# Shaping a minibinder against a SAUR family protein

The target is a SAUR (small auxin-up RNA) family protein from the Pentapetalae group of flowering plants, and the sequence used here may be just one domain of it. Its binding site combines hydrophobic side chains from helices and strands with polar neighbours and a tyrosine-bearing loop.

Target sequence: MAKKEEAAGGRRRAPKGHFVVYVGNEMKRFVVPISYLHNPMFQQLLNNAADEYGYSNQNGIVLPCDVSTFNSLISFLGNN

The starting design is a helical minibinder of 77 residues: PSPRERFLGKLFLDLQLLFAPAGVPASDLLAIIRRAQRAPDDQTERVVREAFREVIRGYPVDDPEELLEIALSVAAN

Every structure and outcome here is a computed prediction, untested by experiment. Each variant is made from the current lead, the best design so far, and compared with it.

## Helix 1 along the target's loop and hydrophobic patch

The first mutation, G9F, replaces a glycine in binder helix 1 that only grazes target A50 and Y55. With G9F, the binder is predicted to hold the target less firmly. The new ring lies against target A50, G54 and Y55, while binder E5 loses its backbone hydrogen bond to Y55. A rigid ring may disturb the fit against this loop, and the starting design remains the current lead.

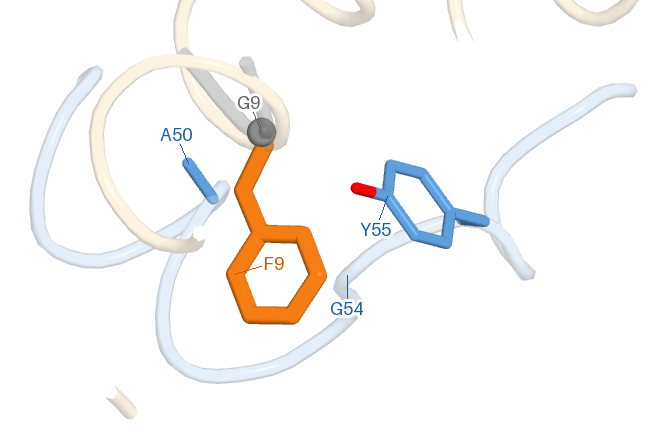
G9F beside target A50, G54 and Y55, with the old side chain in gray, the new one in orange and target residues in blue. Dashes in these pictures mark polar contacts in a single prediction; the text goes by what most predictions agree on, which may be fewer bonds.

Q16R changes a helix 1 glutamine that rests against target I61. Following this mutation, the binder is expected to bind about as strongly as before. The arginine keeps that contact and hydrogen bonds to the backbone of target S56 and Q58. Binder L17 gains target L46, while binder L13 loses target A49. The new hydrogen bonds may merely replace bonds to water, and the mutation is not kept.

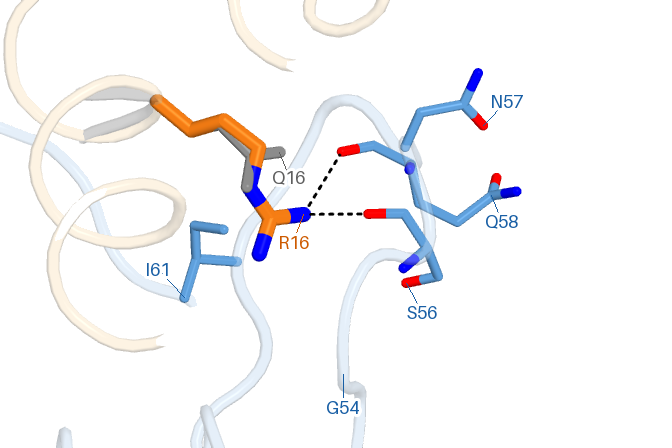
Q16R with target S56, N57, Q58 and I61.

The binder is next altered by L13F, at a helix 1 leucine nestled among target L46, A49, A50 and I61. Its predicted grip loosens greatly. No reliable arrangement of the complex emerges, so there are no new contacts to read. The space that accepts leucine is plausibly too tight for an aromatic ring.

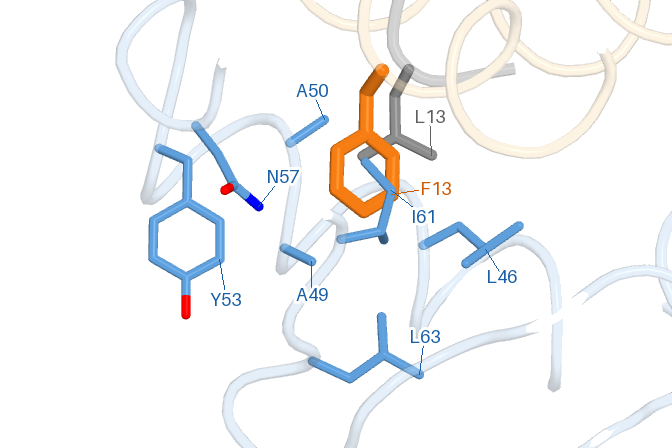
L13F among target L46, A49, A50 and I61.

One helical turn along, L17F replaces a leucine that touches target strand residues F19 and I61. This mutation sends predicted binding far below that of the current lead. The binder can no longer be placed with confidence. Phenylalanine is also hydrophobic, so its larger, flatter shape is the likely problem.

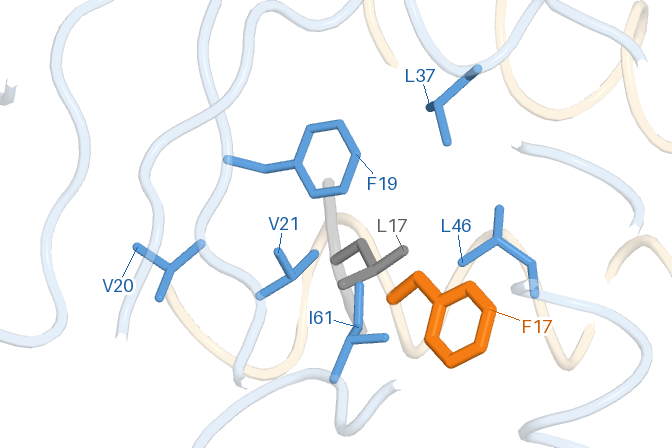
L17F near target F19, V21, L46 and I61.

## Around the far end of helix 1

P21Q replaces a helix 1 proline that makes a backbone hydrogen bond with target R13. The computed result is much weaker binding. The glutamine lies against target R13 and A14 and hydrogen bonds to the A14 backbone, but binder L13 loses target A49 and A50. Removing proline's constraint may shift the helix, trading central packing for contacts at the edge.

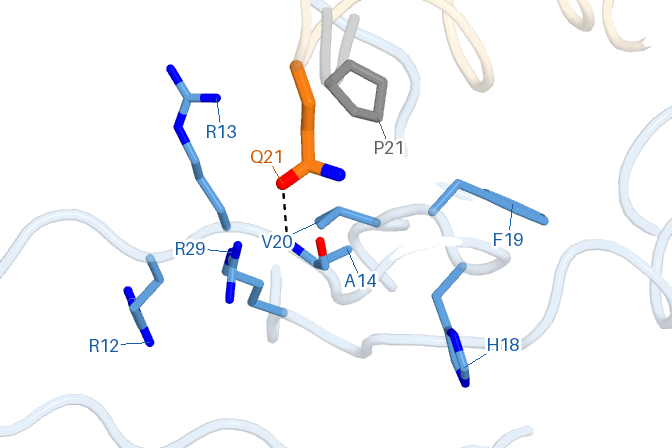
P21Q with target R12, R13, A14 and F19.

In helix 2, A26N enlarges an alanine that lightly brushes target Q58. With A26N, the modelled binder holds the target far less firmly. The asparagine hydrogen bonds to the Q58 backbone, and binder V74 gains contact with target Q43. These gains do not explain the decline.

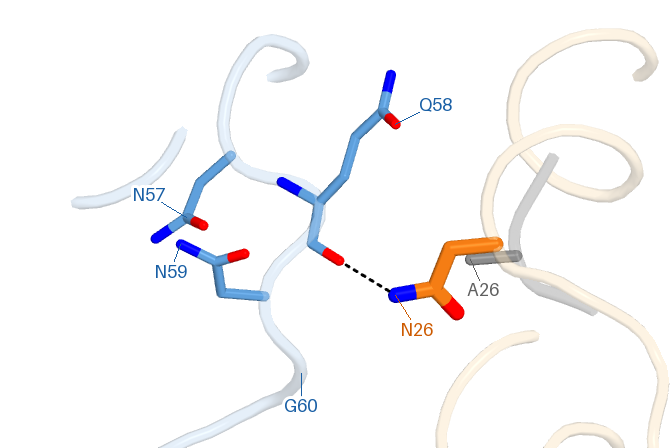
A26N beside target N57, Q58, N59 and G60.

L18I swaps in an isomer for the helix 1 leucine that leans on target I34 and L37. Following L18I, the binder is predicted to bind much more weakly. Its position on the target becomes uncertain. Isoleucine branches closer to the backbone, so it may fail to fill the space that leucine's forked tip occupies.

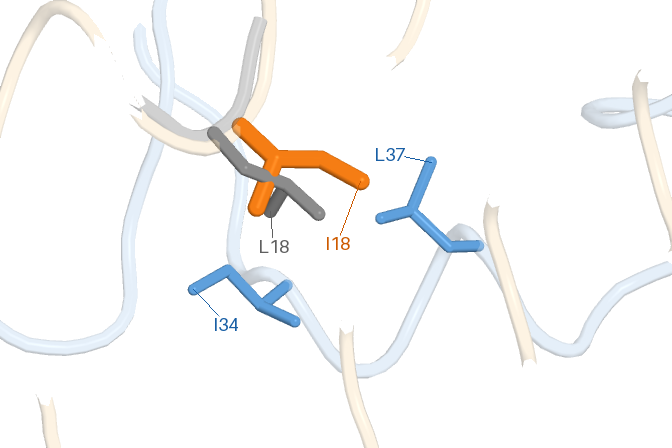
L18I facing target I34 and L37.

## Helix 4 and a binder loop

The binder is altered by L67V, shortening a helix 4 leucine that just reaches target I34. Its computed grip loosens. The valine makes no lasting contact with the target. Losing that light touch may matter, as may valine's lower preference for helices.

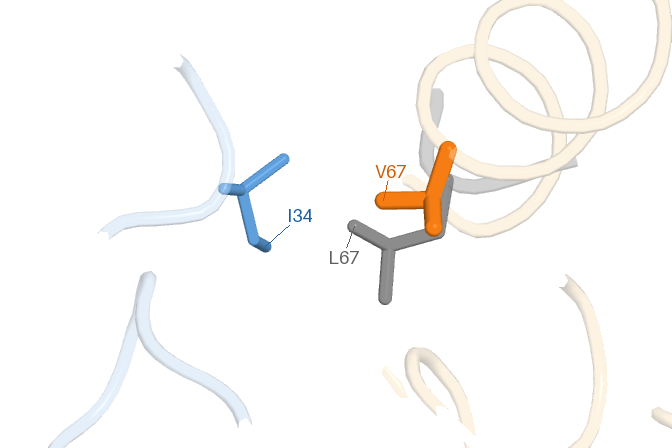
L67V near target I34.

A39S adds a hydroxyl to a binder loop alanine that has no consistent contact with the target. With serine on the binder, predicted binding is sharply down against the current lead. No dependable model of the complex results. Interface contacts offer no explanation, though an effect on the binder's own fold is possible.

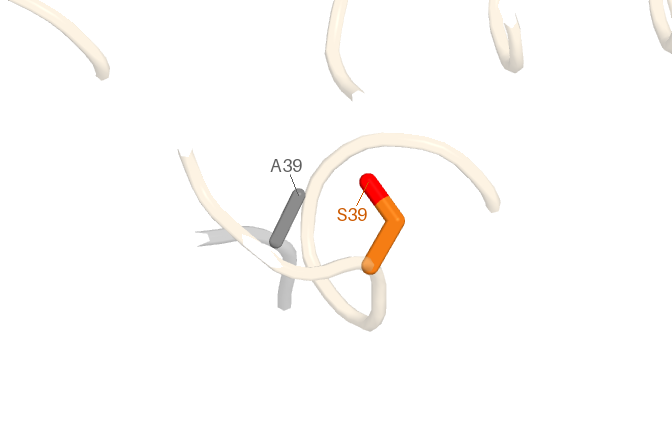
A39S, with no target residue close enough to be drawn.

## Helix 1 opposite target A50 and Y55

E5L replaces a glutamate early in helix 1 that has a backbone hydrogen bond with target Y55. The computed outcome is far weaker binding. The binder has no well-defined placement, so any explanation is tentative, but this position beside the tyrosine may need a polar side chain.

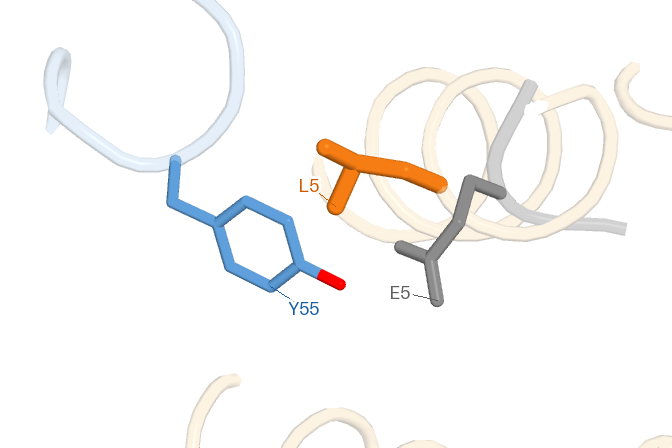
E5L beside target Y55.

L13T puts a small polar residue in place of the leucine that meets target L46, A49, A50 and I61. With L13T, the binder is expected to hold the target much less firmly. The bound arrangement is again uncertain. Threonine probably underfills the space and brings a hydroxyl into nonpolar surroundings. Together with L13F, this suggests a need for a medium-sized hydrophobic side chain.

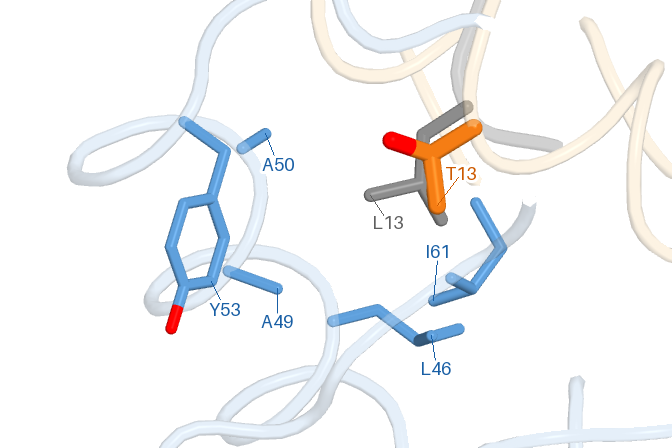
L13T among target L46, A49, A50 and I61.

G9R returns to the helix 1 glycine that skims target A50 and Y55. Following G9R, the binder is predicted to bind more strongly, and this variant becomes the current lead. The arginine lies along target G54 and Y55. Binder E5 now rests against Y55, although its backbone hydrogen bond to that residue is lost.

G9F loses the same bond, so that loss alone cannot decide the outcome. A likely difference is flexibility: arginine can drape its hydrocarbon stretch over the loop and leave its charge in water, whereas a phenyl ring has less freedom to adapt.

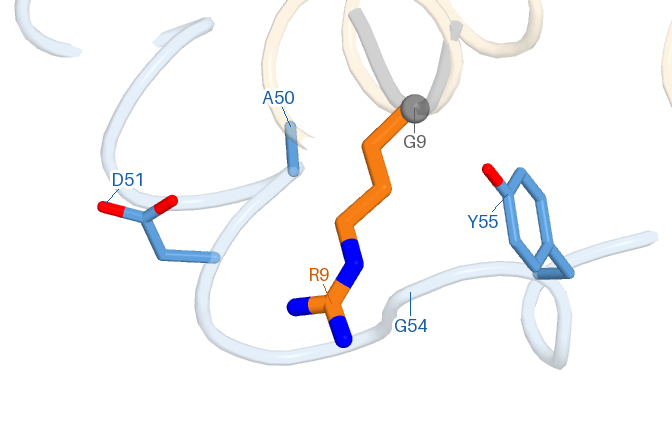
G9R with target A50, D51, G54 and Y55.

The binder, now carrying G9R, is altered by E5L. In this background the glutamate both touches target Y55 and has a hydrogen bond to it. The predicted grip loosens greatly. Leucine scarcely reaches Y55, binder Q37 loses its hydrogen bond to Y55, and binder F12 and I70 lose target Q58 and I34, respectively.

A new salt bridge from binder R6 to target D51 and a contact from binder R34 to Y55 do not compensate. Since E5L fares badly in both backgrounds, the glutamate probably helps seat the binder around the tyrosine.

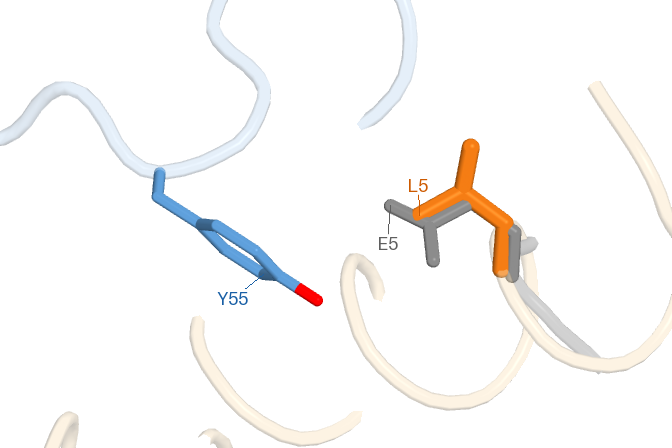
E5L in the G9R background, beside target Y55.

## Helix 1 across the target's strands and helices

L17E introduces a charge where binder leucine meets target F19 and I61. This mutation puts predicted binding far below that of the current lead. The glutamate still touches both residues and also reaches target L46. Binder R6 forms a salt bridge with target D51 and binder R9 hydrogen bonds to the target A50 backbone, while binder I70 loses target I34.

The cost of stripping water from a carboxylate in a hydrophobic patch likely outweighs the added contacts. Read alongside L17F, this suggests that both shape and nonpolar character matter here.

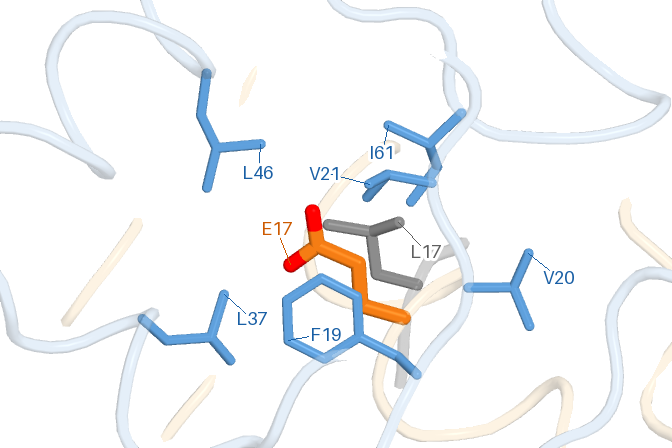
L17E near target F19, V21, L46 and I61.

K10S shortens a helix 1 lysine that lies against target N47 and hydrogen bonds to it. Much weaker binding is computed for this variant. Serine keeps a hydrogen bond to N47 but gives up the packing. Binder F12 also loses target Q58, and binder Q16 loses its hydrogen bond to the target N57 backbone. Lysine's long chain, and perhaps its charge, seems to supply something the hydrogen bond alone cannot.

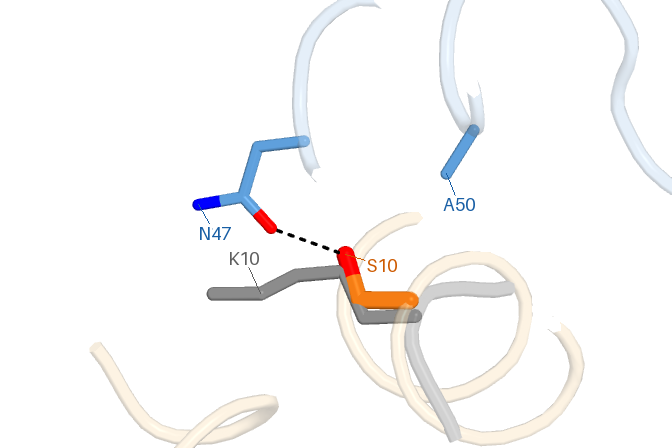
K10S beside target N47 and A50.

L18G removes the binder side chain that contacts target I34 and L37. With L18G, the binder is predicted to hold the target far less firmly. No trustworthy bound structure emerges. Glycine probably leaves these hydrophobic residues uncovered and may also destabilize the helix. As with L18I, leucine's particular reach appears hard to replace.

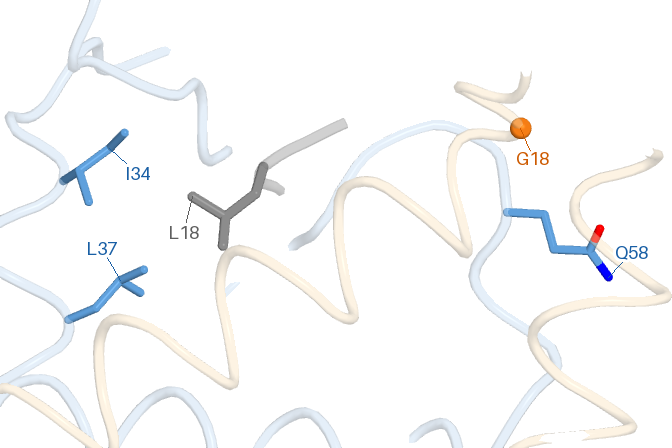
L18G laid onto the earlier design's pose, with target I34, L37 and Q58.

L13I moves the branch point of the binder side chain that sits among target L46, A49, A50 and I61. Following L13I, the binder is predicted to bind more strongly, and the mutation joins G9R in the current lead. The isoleucine keeps target A49, A50 and I61 but no longer touches L46.

Isoleucine preserves leucine's size and nonpolar character, which neither phenylalanine nor threonine does in full, and its shape may sit better against the small target alanines. The contacts alone do not explain the gain. The same swap fares badly at binder position 18, so even a conservative mutation depends on its surroundings.

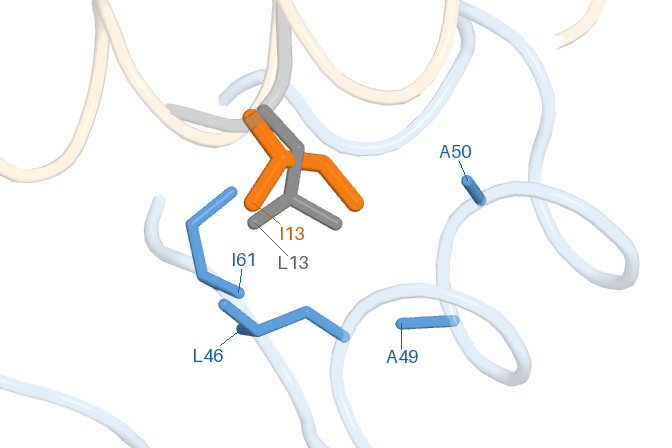
L13I among target L46, A49, A50 and I61.

## The whole interface

The best design overall is G9R/L13I, which has a confidently modelled interface and is predicted to bind far better than the starting design.

Final sequence: PSPRERFLRKLFIDLQLLFAPAGVPASDLLAIIRRAQRAPDDQTERVVREAFREVIRGYPVDDPEELLEIALSVAAN

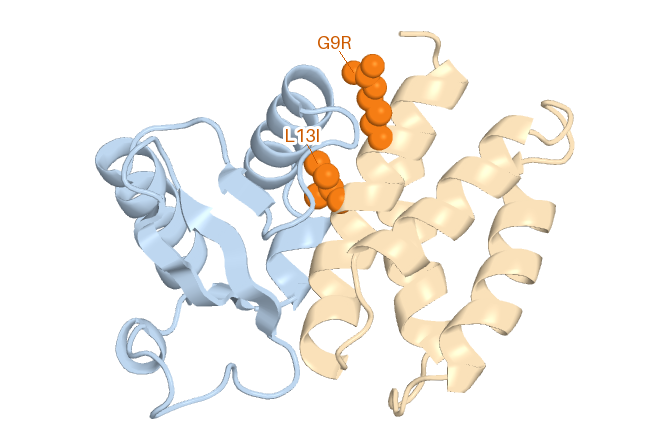
The final complex, with the target in pale blue, the binder in pale orange and the side chains changed by G9R/L13I as orange spheres.

The predictions favor a binder whose first helix presents medium-sized aliphatic side chains to the target's hydrophobic surface. That means isoleucine at binder position 13 against target A49, A50 and I61, leucine at 17 against target F19, L46 and I61, and leucine at 18 against target I34 and L37. Binder V74 extends the interface across target L37 and Q43.

Around target Y55, they favor a mixture of packing and hydrogen bonding, with glutamate at binder position 5 and a flexible arginine at 9. Binder F12, L30, I33 and Q37 also meet the tyrosine, though no variant tests them. Lysine is preferred at binder position 10, facing target N47, while position 16 accepts glutamine or arginine.

The predictions argue against phenylalanine at binder positions 9, 13 and 17, polar or charged residues in the hydrophobic patch, and a missing or rebranched side chain at 18. They also favor leaving binder P21, A26, A39 and L67 in place. Extra hydrogen bonds at the rim bring no predicted gain in these variants, and a close match of side-chain shape and chemistry appears to count for more.